Designing a minibinder against a rubrerythrin diiron-binding domain

A lone phenylalanine lay among leucines and isoleucines at one end of a largely helical site, flanked by charged side chains. The target was a rubrerythrin diiron-binding domain-containing protein from unclassified Bacillota, and the binder had 67 residues. All structures and effects here came from computation, not experiment.

Target: MKQSIIVLFEELMQLEENFSTLYKNISILEGKFDMSIKNVSSVLSREELRHVEIYQKLIEDLKSKEPILIDVTLINDARGYLLMFKQNLNYTMLKSANEILVFALDLENKNGFILKQILELLLKDENENSKQLIAIFEELIIEEQKHALNLQKVIKY

Starting binder: SKKKKTKAEKIKEVQRAYEKRRREARERGEPDSEDDEILYRIEKPDIEQYPDGEDPVLRKWRKLRGQ

Predicted starting complex, target first:
Amino acid sequence: MKQSIIVLFEELMQLEENFSTLYKNISILEGKFDMSIKNVSSVLSREELRHVEIYQKLIEDLKSKEPILIDVTLINDARGYLLMFKQNLNYTMLKSANEILVFALDLENKNGFILKQILELLLKDENENSKQLIAIFEELIIEEQKHALNLQKVIKY
Amino acid sequence: SKKKKTKAEKIKEVQRAYEKRRREARERGEPDSEDDEILYRIEKPDIEQYPDGEDPVLRKWRKLRGQ
Repeated sequence: MKQSIIVLFEELMQLEENFSTLYKNISILEGKFDMSIKNVSSVLSREELRHVEIYQKLIEDLKSKEPILIDVTLINDARGYLLMFKQNLNYTMLKSANEILVFALDLENKNGFILKQILELLLKDENENSKQLIAIFEELIIEEQKHALNLQKVIKY
Repeated sequence: SKKKKTKAEKIKEVQRAYEKRRREARERGEPDSEDDEILYRIEKPDIEQYPDGEDPVLRKWRKLRGQ
């Protein structure tokens, strides 16, 4: 049985929206954080919205044009990885700009790991549609790696 | 106040605000340079929606879909 890959992109987009909202809430919280923390959080929120916009454009294309059909077992396995990640998110301990940056780095690394797990599923699948998506997920992983590398350069330990 | 800003003017505004924040951080004795690249890149998303700034994922997607 096959299903459109759009469901997976919708869940990936929702994850990015959740991160944007988290950083936005930190950026506007009165009296809890100094201005440096608010500025970093505001910028991180906008970066996550850029990721949302990318997924949104993929989703709109899939709705308006030929769907990309993938084995439903592959999609369900990928969604299982995302569910486990969502269940383990916790932001209540963010009290400094450096802690926010470390949290952001952890999110980028975990997002990259999920994308790599999905890529492994695509690589093992013999479906031609899965092969077409390999280059897309490779590029998504490269972008996450760039963001993680940049964050590592800023973090003070 | 009723005139629309061009893309170039919006970019300059964001860059000036960013440079100001980094200058103030430097005056407080904080490290420079690499923060600028990360924060500047993050702060530009609305401005980079012109043709020359197409995201690499979207470029590969467009080629995949024959567009």

Binder helix 3 set W61 against the target's F9, L58, L62, I68 and I136, with a hydrogen bond to target D61. Helix 2 crossed target V43. Each design added swaps to the baseline, the best binder so far, which at first was the starting sequence.

The model said D46S+L58H left the interface about as strong as before. On binder helix 2, D46 had no steady contact, whereas serine hydrogen-bonded to target E47 and R50. Histidine kept the leucine's packing on target I54 and K57 and added a bond to the I54 backbone. The loss of binder K60's salt bridge to target E139 may have offset these gains.

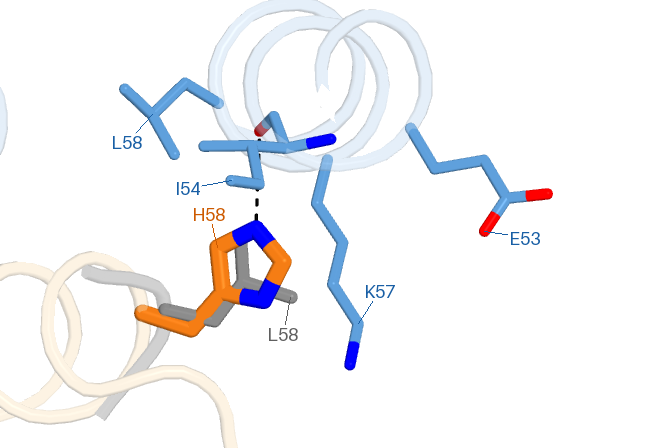
L58H near target I54 and K57, with the old side chain gray, the new one orange and target residues blue. Each close-up shows one of several predicted models, with close polar atoms joined by dashes; the text follows the consensus of the predictions, so the two can differ.

With E43Q+R65L, the complex was predicted to be less stable, and no reliable pose emerged. Binder E43 had formed a salt bridge with target R46. Binder R65 had formed one with target D61, while touching I68 and bonding to the E66 backbone. Neither replacement was charged, so either swap could have contributed.

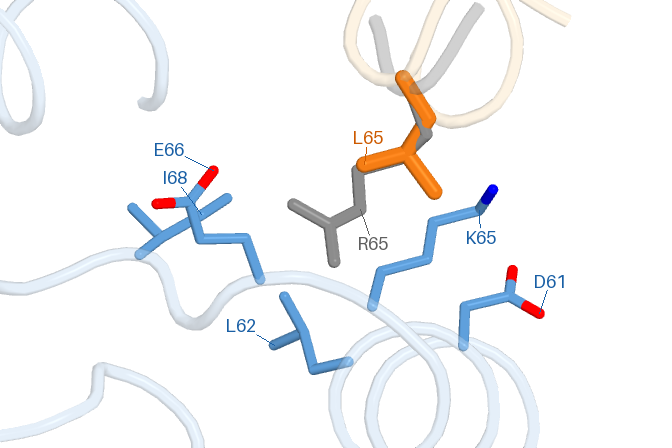
R65L near target D61, E66 and I68.

Following I42A+E43A, predicted binding was essentially unaltered. Both helix 2 residues had rested on target V43, which the alanines only grazed, and binder E34 picked up target K156. The R46 salt bridge thus looked dispensable, casting more suspicion on R65L in the previous design.

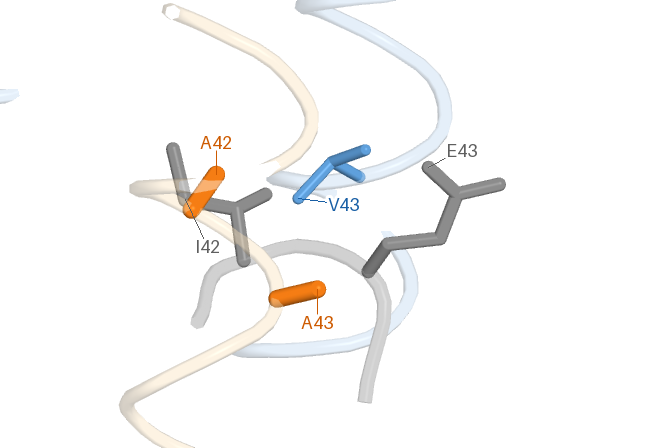
I42A+E43A beside target V43, with the old binder laid onto the new pose.

The R21S+I42W variant showed roughly unchanged binding in the model. Serine removed helix 1's contact with target N39 and a positive charge near target R46. Tryptophan reached beyond V43 to target L44, L151 and V154, but the pose shifted and binder E43 lost its salt bridge.

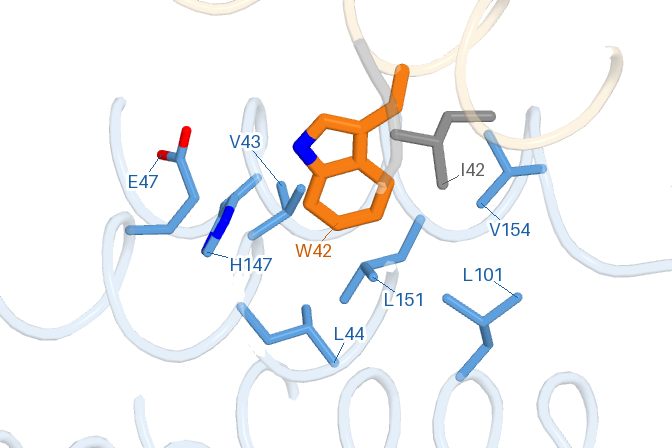
I42W near target V43, L44, L151 and V154, with the old binder laid onto the new pose.

According to the structural model, I38H+I42L left binding largely unaffected. Histidine extended position 38's contact from target V154 to L101 and K156, while leucine kept V43 and traded E47 for L44 and L151. Again, covering more of this nonpolar patch brought no clear benefit.

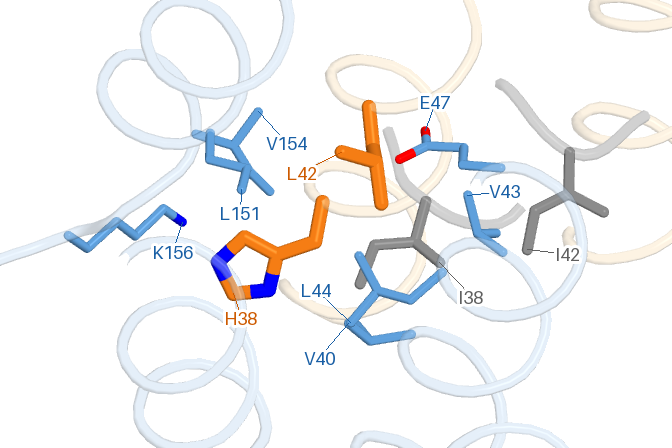
I38H+I42L near target V43, L44, L151, V154 and K156, with the old binder laid onto the new pose.

The model said R21W+Q49M kept the interface at about the same strength. The pose shifted, and the tryptophan lay on target N109 and F113, away from the arginine's partner N39. Neither glutamine nor methionine at binder position 49 held a steady contact.

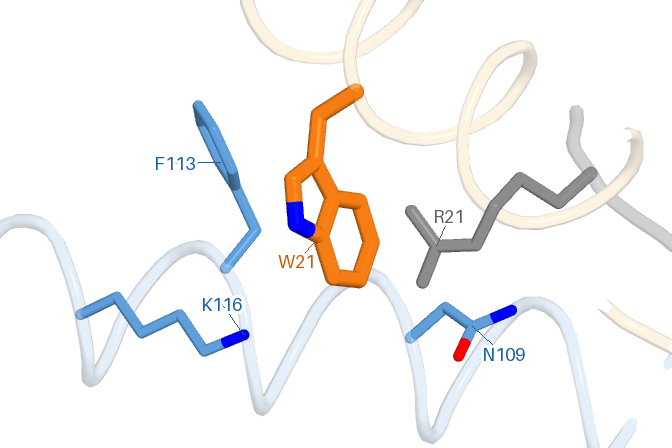
R21W near target N109 and F113, with the old binder laid onto the new pose.

With K10R+Y50L, the complex was predicted to be more stable, and this became the baseline. Position 10 on helix 1 made no steady contact before or after. In the binder's loop, leucine packed on target R50, which tyrosine had not, perhaps because it fitted the nonpolar stem of the arginine better. Helix 2 also rearranged its contacts: D46 met target E47, while I38 left target V154 and L39 left target V43. Neither swap was tested alone.

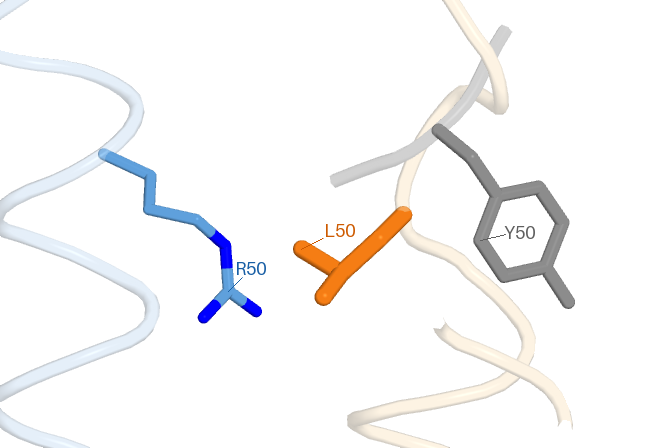
Y50L beside target R50, with the old binder laid onto the new pose.

Following R16E+Q49S, modelled binding was about the same. The charge reversal on helix 1 involved no steady target contact. In this baseline, binder Q49 lay against target H147 and hydrogen-bonded to N150. The shorter serine only brushed N150, suggesting that those contacts were not essential.

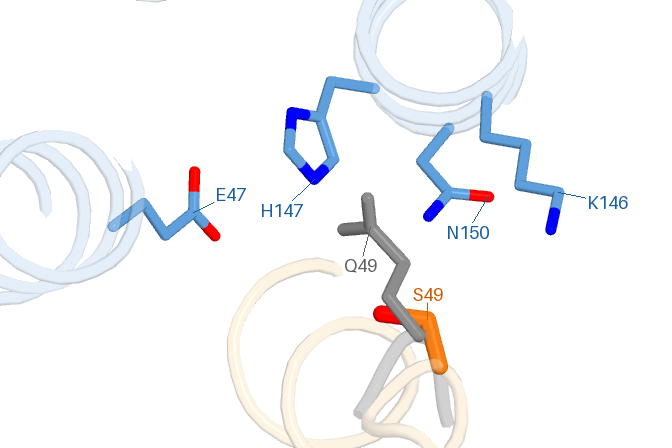
Q49S near target H147 and N150.

The L39Y+V57S variant showed greatly reduced predicted binding and had no dependable pose. Binder L39 had touched target N39, and V57 on helix 3 had sat among target I54, E139 and L140. Serine probably served that mostly nonpolar spot poorly, though the bulky tyrosine may also have interfered.

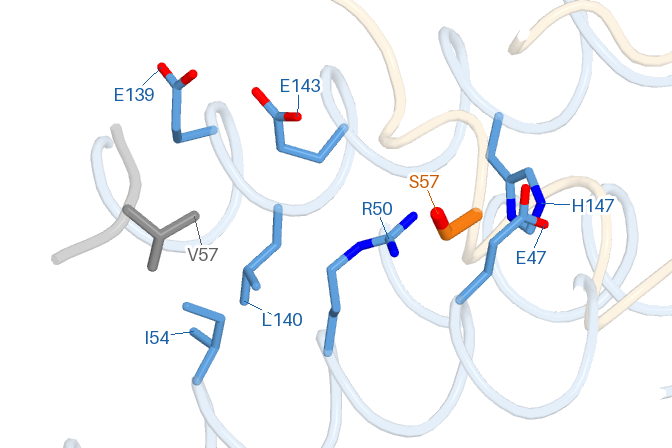
V57S near target I54, E139 and L140, with the variant laid onto the earlier design's pose.

According to the structural model, R41G+R65I sharply decreased binding, leaving the binder's placement uncertain. Binder R41 had packed on target V154 and bonded to its backbone. Glycine removed that side chain and may have loosened helix 2, while isoleucine could not reproduce R65's polar links to target D61 and E66.

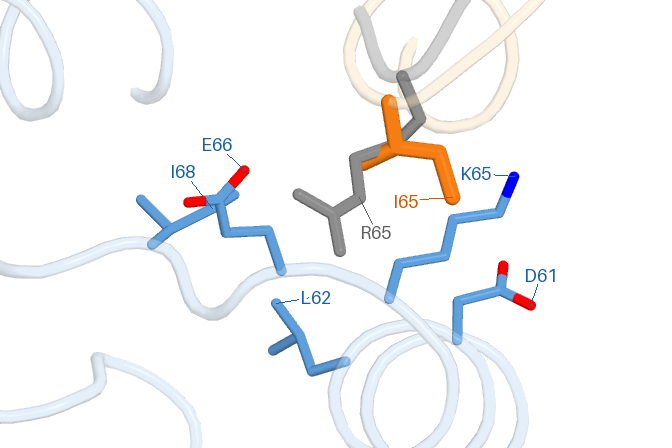
R65I near target D61, E66 and I68.

The model said V57I+K60R weakened the interface, and it found no convincing pose. Both helix 3 swaps preserved chemistry but added bulk. The valine's seat on target I54 and L140, or the lysine's salt bridge to target E139, may have required a close fit.

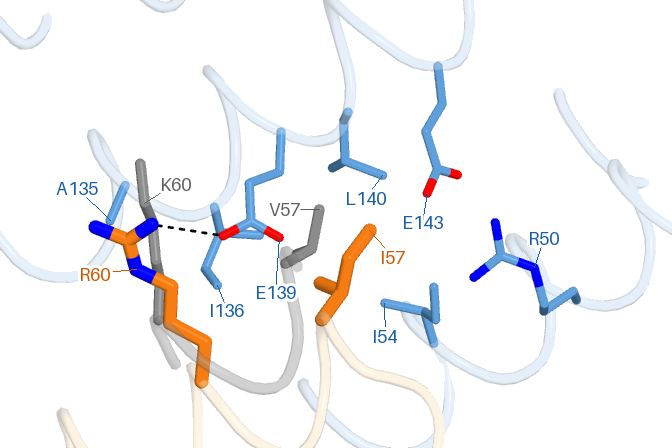
V57I+K60R near target I54, E139 and L140.

With D55E+P56A, the complex was expected to be less stable. The longer glutamate lost the loop's contact with target I54, although binder E54 moved onto it, bringing its charge near target E53. Alanine still touched target E139, as proline had. Aspartate followed by proline often starts a helix well, so the pair may have been positioning helix 3.

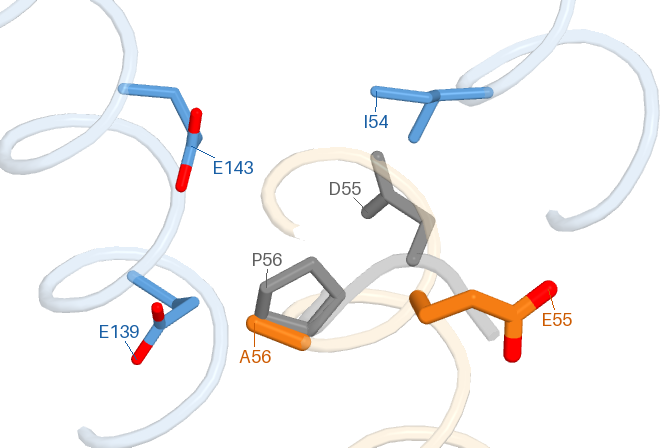
D55E+P56A near target I54 and E139.

Following R41S+K60E, predicted binding was much reduced, with no trustworthy pose. Serine was probably too short for R41's hold on target V154. Glutamate replaced the positive partner of target E139 with a like charge, a plausible source of repulsion.

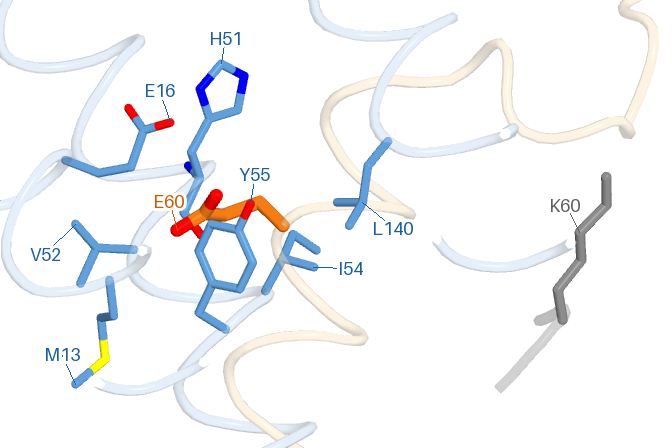
K60E with target H51, I54 and L140, the variant laid onto the earlier design's pose.

The R41G+R65K variant showed far poorer binding in the model and again lacked a reliable pose. Lysine retained the charge that had paired with target D61, but not arginine's reach or range of hydrogen bonds. Because R41G also removed the side chain resting on target V154, lysine's own effect remained unclear.

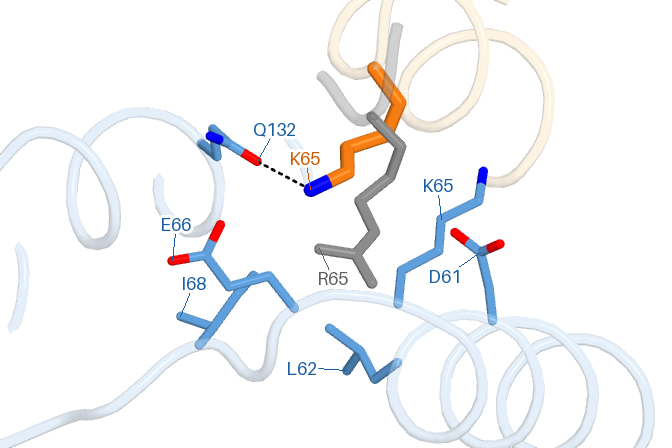
R65K near target D61, E66 and I68.

According to the structural model, V14L+P45L greatly increased binding, and this became the baseline. Position 14 on helix 1 had no steady target contact in either form. Leucine at 45 packed on target N150, just as proline had. Further along helix 2, binder E34 met target K156, D35 bonded to the target A97 backbone, and I38 regained target V154. Removing a proline from within the helix may have let it lie better along the target, although V14L could have helped through the binder's fold.

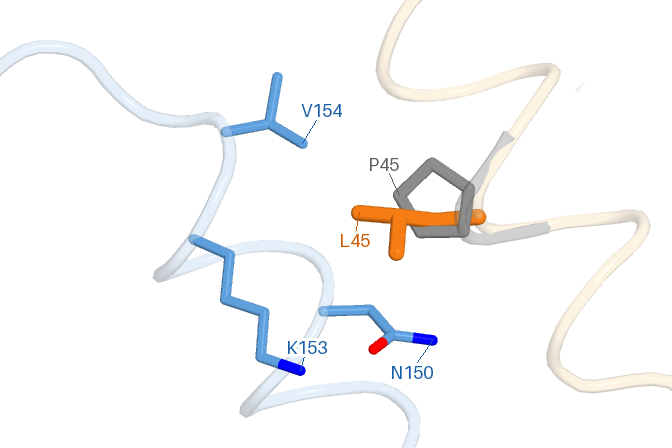
P45L near target N150, K153 and V154.

The model said L39M+Q49N weakened the interface. Methionine kept target N39 but exchanged V40 for S36, and asparagine retained glutamine's hydrogen bonds to target E47 and N150. Binder D35 lost its hold on target A97, and I38 left target N98. That loosening may have outweighed new salt bridges from binder E34 to target K156 and binder D46 to target R46.

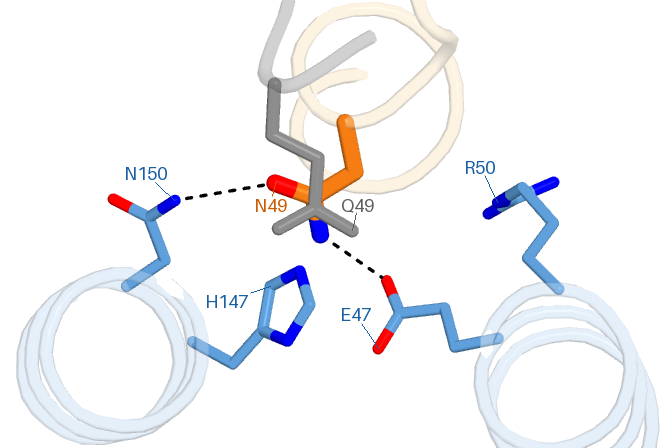
Q49N near target E47 and N150.

The best design overall carried K10R+V14L+P45L+Y50L. It was predicted to bind far better than the start, with a confidently modelled interface.

Final binder: SKKKKTKAERIKELQRAYEKRRREARERGEPDSEDDEILYRIEKLDIEQLPDGEDPVLRKWRKLRGQ

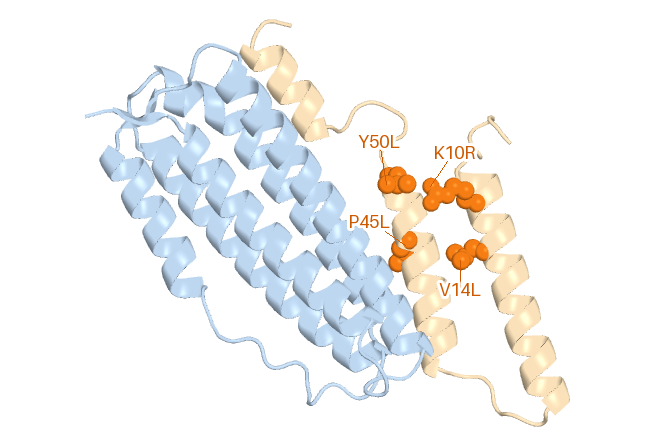
The final complex, with the target pale blue, the binder pale orange and the changed side chains as orange spheres.

The predictions favored keeping helix 3's chemistry: a small nonpolar V57 on target I54 and L140, K60 opposite target E139, and R65 reaching target D61 and the E66 backbone, with D55 and P56 leading into the helix. W61 filled the hydrophobic patch around target F9, though it was never swapped. On helix 2, they favored a long R41 beside target V154, leucine in place of proline at 45, and I38 and D35 seated near target A97, followed by leucine at loop position 50 against target R50.

Binder positions 21, 42 and 43 tolerated varied side chains in the starting design, and extra hydrophobic contact there earned little. The changes to avoid were shortening R41, replacing R65, altering V57 or K60 even conservatively, and probably replacing L39. All swaps came in pairs, so these preferences for individual positions remained inferences.